# A nanobody against Sandaracinus amylolyticus thioredoxin

The target is thioredoxin from Sandaracinus amylolyticus.

Target sequence: MTKHLISVDDLGFDVDVLGSELPVLVEATSRWCGPCRAQHVILERIAAQLAGRVRVVLLDIEQAPVTTVRLGIRGTPTIMLFAGGREIARQTGLTPETIVRRMIEPALAA

Starting nanobody, numbered sequentially along the chain: QVQLQESGGGLVQAGGSLRLSCAASGRHFIAPVMGWFRQAPGKEREFVAAVRLIGPPTYNADSVKGRFTISRDNAKNTVSLQMNSLKPEDTAVYYCAATVGIRSYEEPKMYWGQGTQVTVSS

Here is the predicted structure of the unmutated complex.
Amino acid sequence: MTKHLISVDDLGFDVDVLGSELPVLVEATSRWCGPCRAQHVILERIAAQLAGRVRVVLLDIEQAPVTTVRLGIRGTPTIMLFAGGREIARQTGLTPETIVRRMIEPALAA
Amino acid sequence: QVQLQESGGGLVQAGGSLRLSCAASGRHFIAPVMGWFRQAPGKEREFVAAVRLIGPPTYNADSVKGRFTISRDNAKNTVSLQMNSLKPEDTAVYYCAATVGIRSYEEPKMYWGQGTQVTVSS
Repeated sequence: MTKHLISVDDLGFDVDVLGSELPVLVEATSRWCGPCRAQHVILERIAAQLAGRVRVVLLDIEQAPVTTVRLGIRGTPTIMLFAGGREIARQTGLTPETIVRRMIEPALAA
Repeated sequence: QVQLQESGGGLVQAGGSLRLSCAASGRHFIAPVMGWFRQAPGKEREFVAAVRLIGPPTYNADSVKGRFTISRDNAKNTVSLQMNSLKPEDTAVYYCAATVGIRSYEEPKMYWGQGTQVTVSS
């Protein structure tokens, strides 16, 4: 159940992540990232369960180099939560679903 | 294949104005998002402004908000950046950018122009 082709590029980051009215969960990913496949399954499940309350997008670090540098992304996967045009949480490495949900909770309560 | 061509760069005194333009060409061309980035010497390329195919709203970096206005002409596939109240720190190469989808189910792809120099003297 991998989410296929819901990606943002360097233009899409400012428009669809920073400009979003909903909180946005961003996974920095790469085609060479083994753990990212397991992370995609987790995020697809969360995206389905929280549809309309959180947007979930993929950022391919090789296809979005401007954003990758801007965010200081040093490895994949990296999970970032954006709300109100700002990054409010980050987890580096494969992140279990319970931890991802905990990251999101403050943005849902607001 | 899509090509982006910038124009309108140049030298201007601080407080002045410039208008950049970018034309996109190619067969069966659809650009859901177009915008501008800039890169000053020794700095990372940074987002300036963007606009969707259907808008408003427009999107601006905080550093240019209130001074720069992005607009687009969908019939001509052009995007423009009106730059007012220019400052020396706006000096950079300005790059047109577009996310472009061909009318099929193909994934959108991002394209860059060659860049146009803007120099703001004090």

All structures and outcomes here are computed predictions that no experiment has checked.

## The surface around target L11 and V15

The first variant makes the swaps V33I, R52K, T99R and M110L in the nanobody, and it is predicted to bind more tightly. In CDR1, the larger I33 keeps valine's contact with target L11 and also reaches V15, plausibly covering more hydrophobic surface. Elsewhere the interface thins. K52 lacks arginine's salt bridge to target D16, R99 only grazes D9 where threonine made a hydrogen bond, and L110 rests on D9 and L11 but leaves D10. No swap can be credited alone, and all four carry forward as the reference, the best design so far.

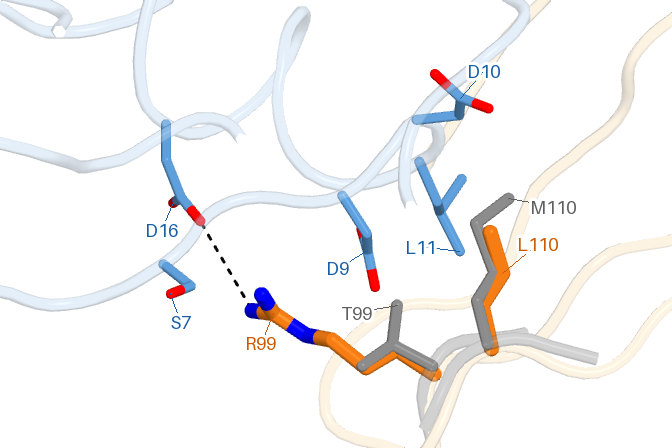
M110L and T99R near target D9, D10 and L11, with old side chains gray, new ones orange and target residues blue. In every panel, a dashed line is a polar contact in that particular model; the text follows the consensus of the predictions, so the two can differ.

With G35Y and Y59H, predicted binding is much weaker, and no reliable pose emerges. In the reference, binder G35 lies at the edge of target L11, where a tyrosine ring may not fit. Histidine at 59 also offers less hydrophobic surface to target V15 and G19. The reference stands, as it does after any loss.

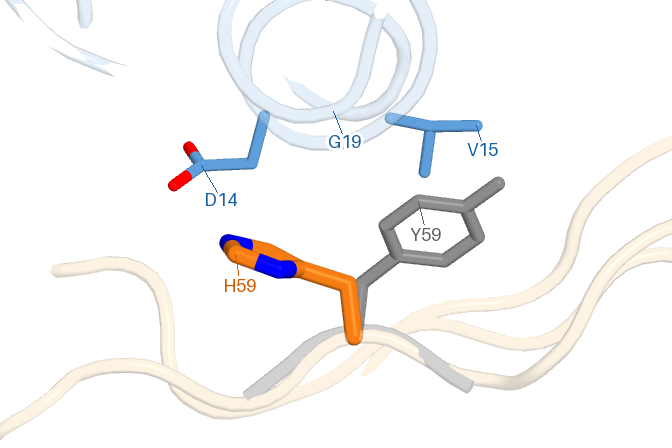
Y59H, overlaid on the reference pose, with target D14, V15 and G19.

Combining G35N, Y59I, R99K and L110Y gives a large predicted loss. The binder cannot be placed with confidence, so the explanation rests on the old contacts. Asparagine would put a polar group beside target L11, and isoleucine would remove the flat ring lying against V15 and G19.

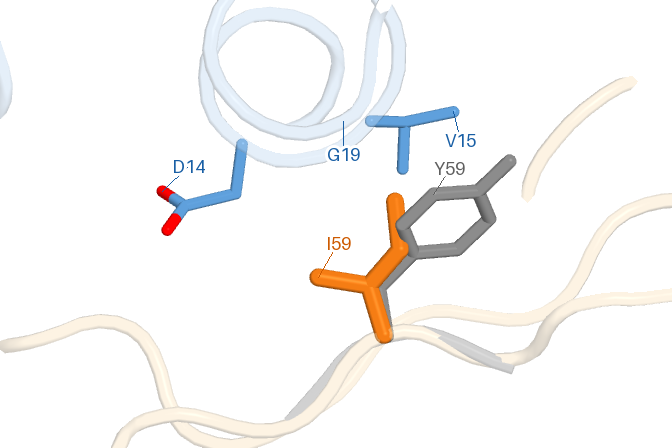
Y59I, overlaid on the reference pose, beside target D14, V15 and G19.

The swaps I33A, R99L and K109Y are predicted to diminish binding sharply. The nanobody adopts a different pose, with A33 leaving target L11 and V15 for P65 and V66, and L99 meeting P65 and T68. Binder position 109, previously free, now lies against target I61 and G75 and hydrogen-bonds to R74 and T76. These new contacts apparently do not make up for the original arrangement.

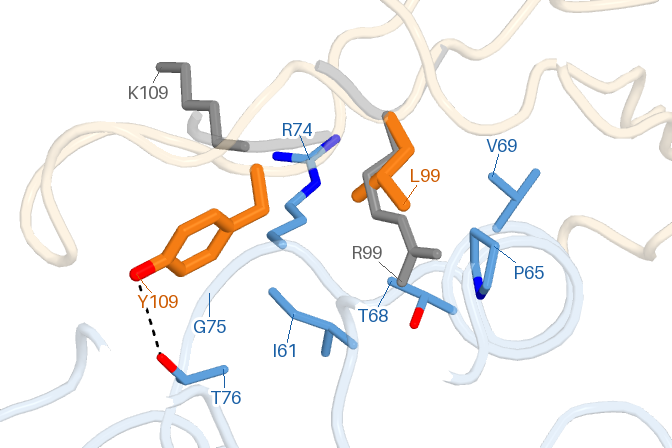
K109Y and R99L with target I61, P65, T68 and R74 to T76, the reference overlaid on the variant's pose.

Predicted binding is far weaker with I33L, Y59T, A97G and R99N. The contacts explain little: L33 still covers target L11 and V15, G97 skims L11 as alanine did, and N99 even gains a hydrogen bond to D9. One possible cost is that the short T59 touches target D14 and V15 but no longer reaches G19.

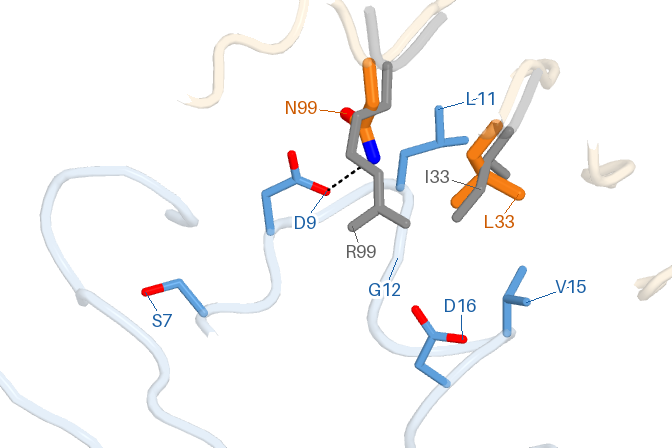
I33L and R99N near target D9, L11 and V15.

## CDR2 and the target surface from V15 to G19

A variant carrying A50V, Y59K, A97P and L110I is predicted to bind more weakly. V50 settles against target V15 and P97 against L11, while I110 adds D10 and K59 trades G19 for D14. However, binder I33 loses target V15, and framework F37 loses L11. Filling the space near these hydrophobic residues may simply displace side chains that already serve them.

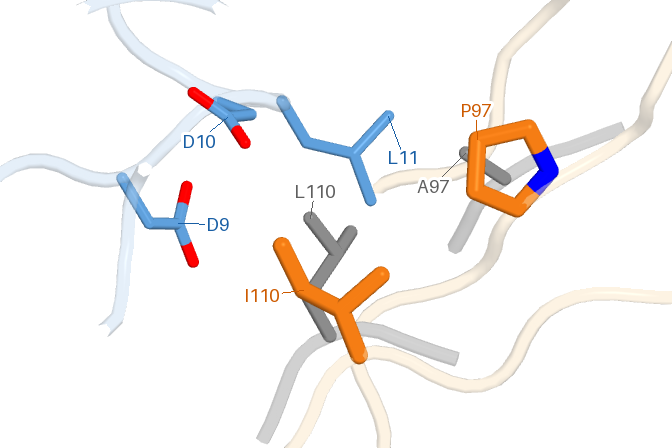
L110I and A97P beside target D9, D10 and L11.

The pair A50G and P57R is predicted to boost binding. Proline at 57 made no lasting contact, whereas arginine lies against target G19 and hydrogen-bonds to its backbone, which a glycine leaves accessible. G50 only brushes target V15, and framework F47 gains a contact with L11, perhaps using the room freed by the missing methyl group. Both swaps join the reference.

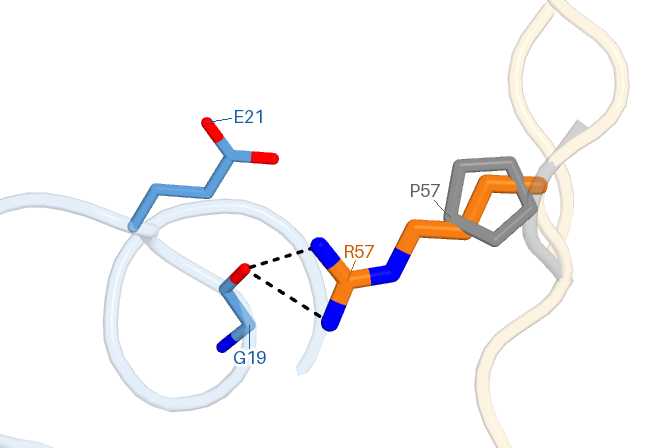
P57R with target G19 and E21.

## CDR3 and the target's N-terminal loop

Introducing P32V, G101L and P108Y yields a predicted gain. Y108 rests on target I6, a hydrophobic side chain that proline did not engage. Binder R99 gains a hydrogen bond to the backbone of target S7, and F47 reaches V15, although F37 loses V66. Neither position 32 nor 101 makes steady contact before or after, so any contribution probably comes through loop shape. This variant becomes the reference. In it, binder R99 also forms a salt bridge with target D9, and K52 forms one with D16.

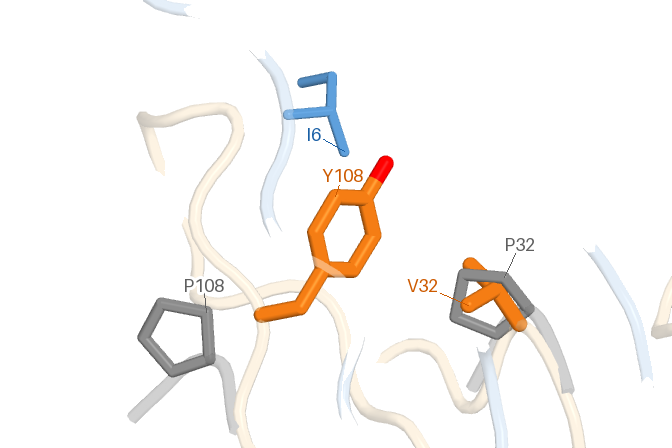
P108Y and P32V with target I6, the parent design overlaid on the variant's pose.

Y59L, A98E, R99H and L110I together bring a large predicted loss, with no dependable pose. Histidine is shorter than arginine and mostly uncharged, so it is unlikely to hold both target S7 and D9. E98 would also put a negative charge near target L11, on a surface already rich in aspartates.

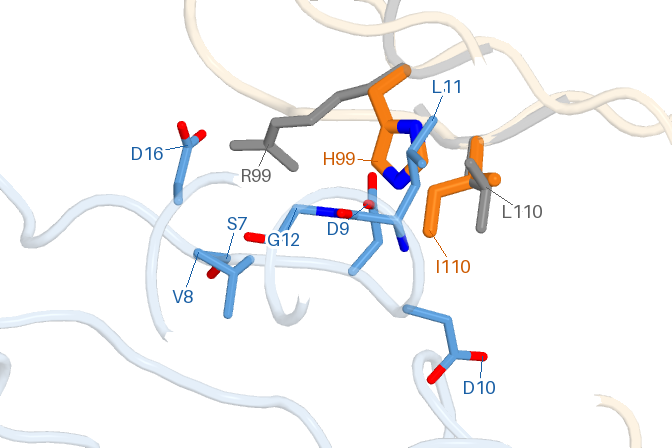
R99H and L110I, overlaid on the reference pose, near target S7, D9 and L11.

The variant with G50A, K52R, R99L and E107R is predicted to bind far more weakly. Its placement is uncertain. A50 and R52 restore starting residues that were compatible with this site, and binder E107 had no steady partner. Suspicion therefore falls on L99, which can supply neither the charge for target D9 nor a side-chain hydrogen bond to S7.

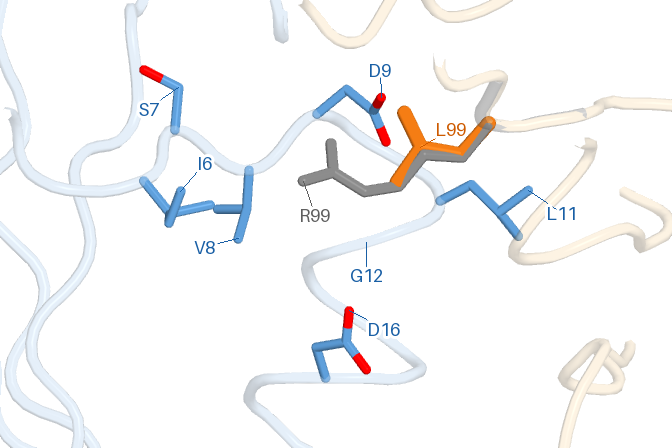
R99L, overlaid on the reference pose, beside target S7, D9 and L11.

I33R with R99K is predicted to diminish binding greatly. R33 keeps target L11 and gains a salt bridge to D16, but gives up V15. K99 preserves the salt bridge to target D9 and loses the S7 hydrogen bond. Binder F47 also leaves L11 and V15, and R57 loses its bond to G19, while F37 and W112 pick up V66. Charge pairing seems a poor substitute for the lost packing and backbone hydrogen bonds.

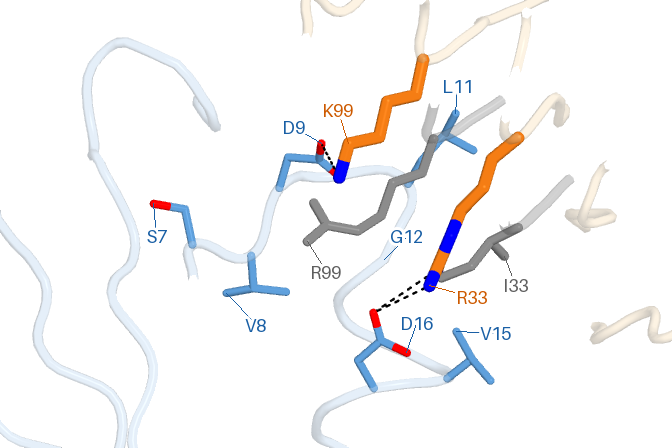
R99K and I33R among target S7, D9, L11, V15 and D16.

When I33N, G50V and R99Y are combined, predicted binding is much weaker. No convincing pose results. Asparagine would set a polar amide against target L11 and V15, valine might crowd V15, and tyrosine cannot form the salt bridge to D9.

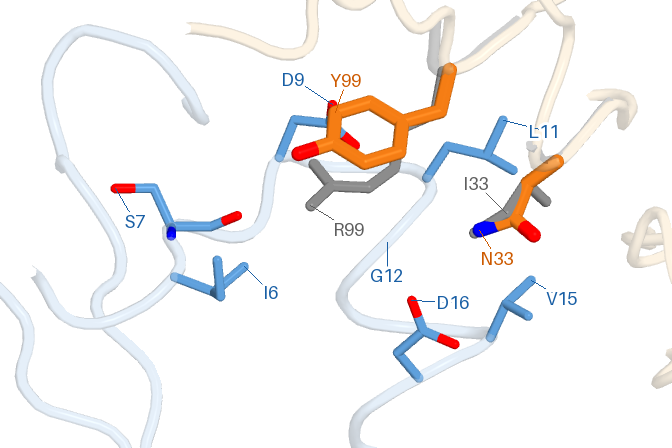
R99Y and I33N, overlaid on the reference pose, with target S7, D9, L11 and V15.

A steep predicted loss follows I33V, A97L, R99S and Y108W, again without a trustworthy pose. Valine at 33 reached only target L11 in the starting design, and serine is probably too short to span S7 and D9. The bulkier L97 and W108 may fit poorly against target L11 and I6, but their effects cannot be separated from the others.

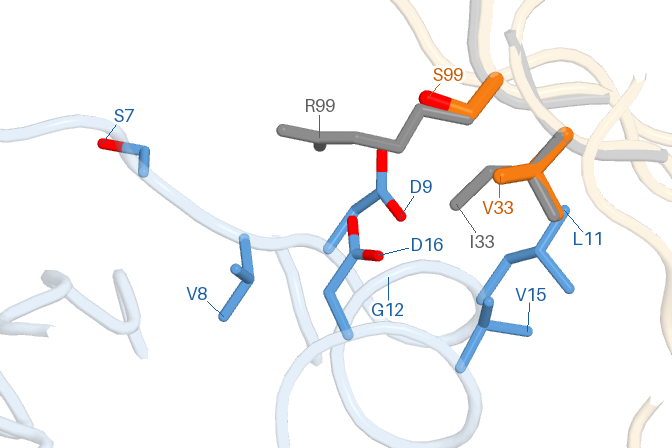
R99S and I33V, overlaid on the reference pose, near target S7, D9, L11 and V15.

## The borders of the hydrophobic patch

With G50L, R57K, A98V and L110R, the nanobody is predicted to bind far more weakly, and its position is unresolved. R110 would bring a charge to target L11 where leucine offered a nonpolar match. L50 and V98 add bulk near target V15 and L11, and K57 may not reproduce arginine's bond to the G19 backbone.

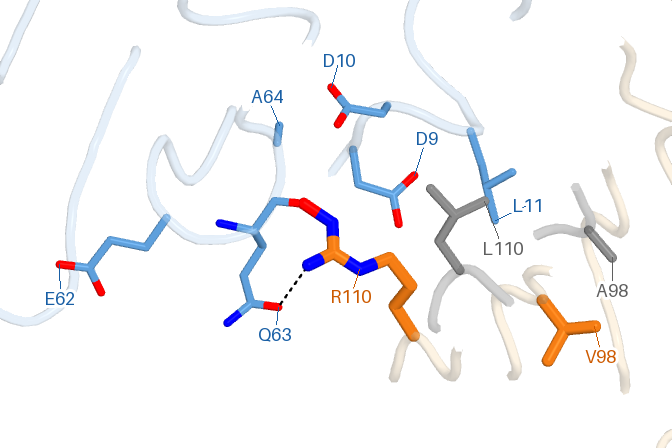
L110R and A98V with target D9, D10, L11 and E62 to A64.

G35P, Y108R and L110Y give a large predicted loss. The pose shifts, and Y110 leaves target D9 to lie along L11, G12, V15 and D16, hydrogen-bonding to D16. P35 meets target V15, while R108 retains I6. Tyrosine thus finds more partners than leucine did, but in a new arrangement. Proline, which restricts the backbone where glycine allowed freedom, may contribute to the shift.

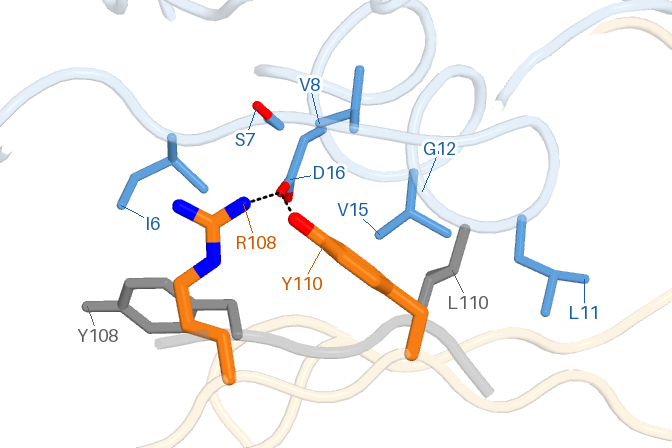
L110Y and Y108R with target I6, L11, V15 and D16, the reference overlaid on the variant's pose.

Predicted binding is far weaker for I33M, A97L, E106L and L110I. M33 adds target G12 to L11 and V15, L97 presses on L11, and I110 adds D10. Binder R57 gains a salt bridge to target E21, and W112 reaches V66. Only binder E44's contact with V69 and position 106's faint touch on I6 disappear, so the contacts do not account for a loss this large.

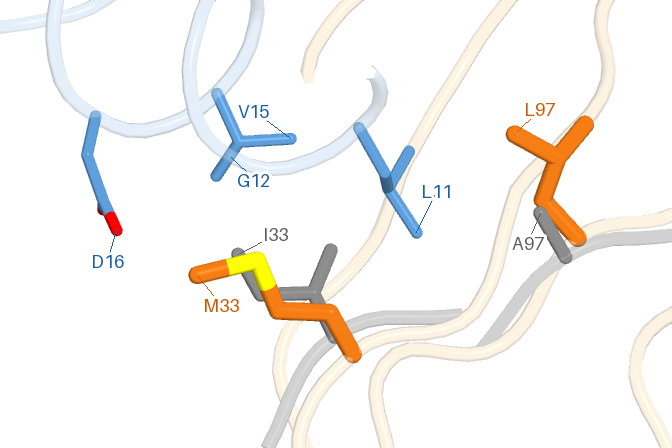
I33M and A97L beside target L11, G12 and V15.

The set H28T, K52R, R57K and R99L is predicted to diminish binding severely, and leaves the pose in doubt. Binder H28 had no steady contact, and the swaps at 52 and 57 conserve charge. The clearest chemical change is L99, which would put a hydrocarbon beside the carboxylate of target D9.

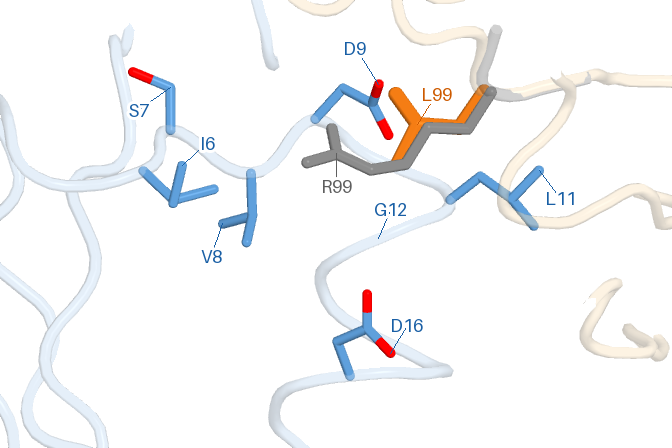
R99L, overlaid on the reference pose, among target S7, V8 and D9.

Pairing R99L with L101G also produces a large predicted loss, with no credible pose. Binder L101 has no steady target contact, and glycine occupied that position in earlier references. The likelier cause is the removal of arginine's links to target S7 and D9, although a more flexible CDR3 could contribute.

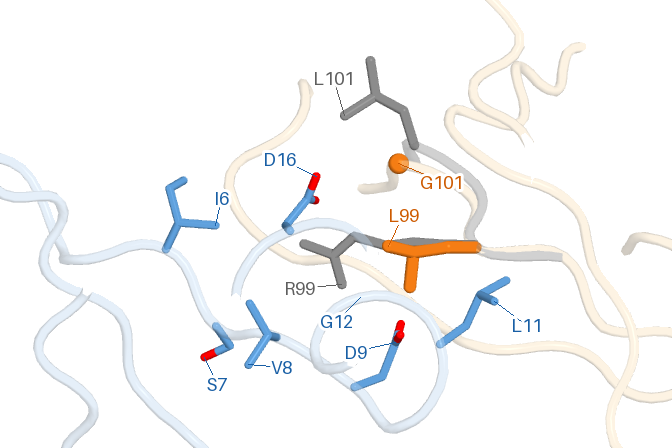
R99L and L101G, overlaid on the reference pose, with target S7, D9 and L11.

## What the target asks of a binder

The best design carries P32V, V33I, A50G, R52K, P57R, T99R, G101L, P108Y and M110L. Its interface is modelled with confidence, and it is predicted to bind much more tightly than the starting nanobody.

Best design: QVQLQESGGGLVQAGGSLRLSCAASGRHFIAVIMGWFRQAPGKEREFVAGVKLIGPRTYNADSVKGRFTISRDNAKNTVSLQMNSLKPEDTAVYYCAARVLIRSYEEYKLYWGQGTQVTVSS

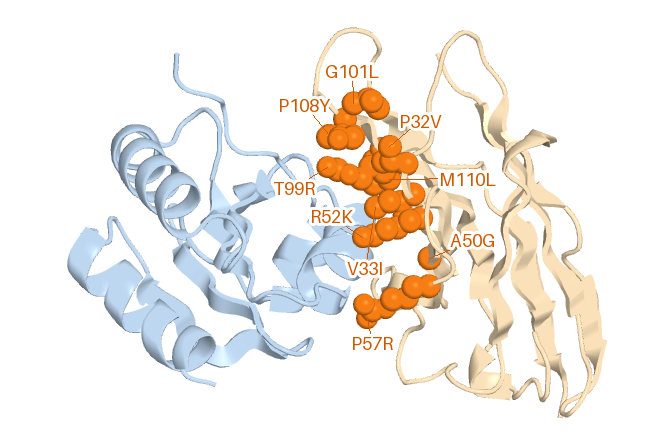
The whole complex, with the target pale blue, the binder pale orange and side chains that differ from the start as orange spheres.

The predictions favor a snug nonpolar cover over target L11 and V15, supplied by binder I33 and L110 and the aromatic F37, F47 and Y59. Binder Y108 extends this cover to target I6, while framework E44 and R45 rest on V69 and V66. Glycines at binder positions 35 and 50 appear to leave useful room.

Around this patch, the predictions favor long, positively charged side chains. Binder R99 links the target's S7 backbone and D9, K52 pairs with D16, and R57 bonds to the G19 backbone.

The changes to avoid are replacing binder R99 or Y59, enlarging 35 or 50, and putting polar or charged residues at 33 or 110. Every variant that did so is predicted to bind more weakly than its reference, although each carried several swaps, so these preferences remain inferences. Added contacts are not enough in themselves: the predictions favor those that extend the interface while preserving the packing on target L11 and V15.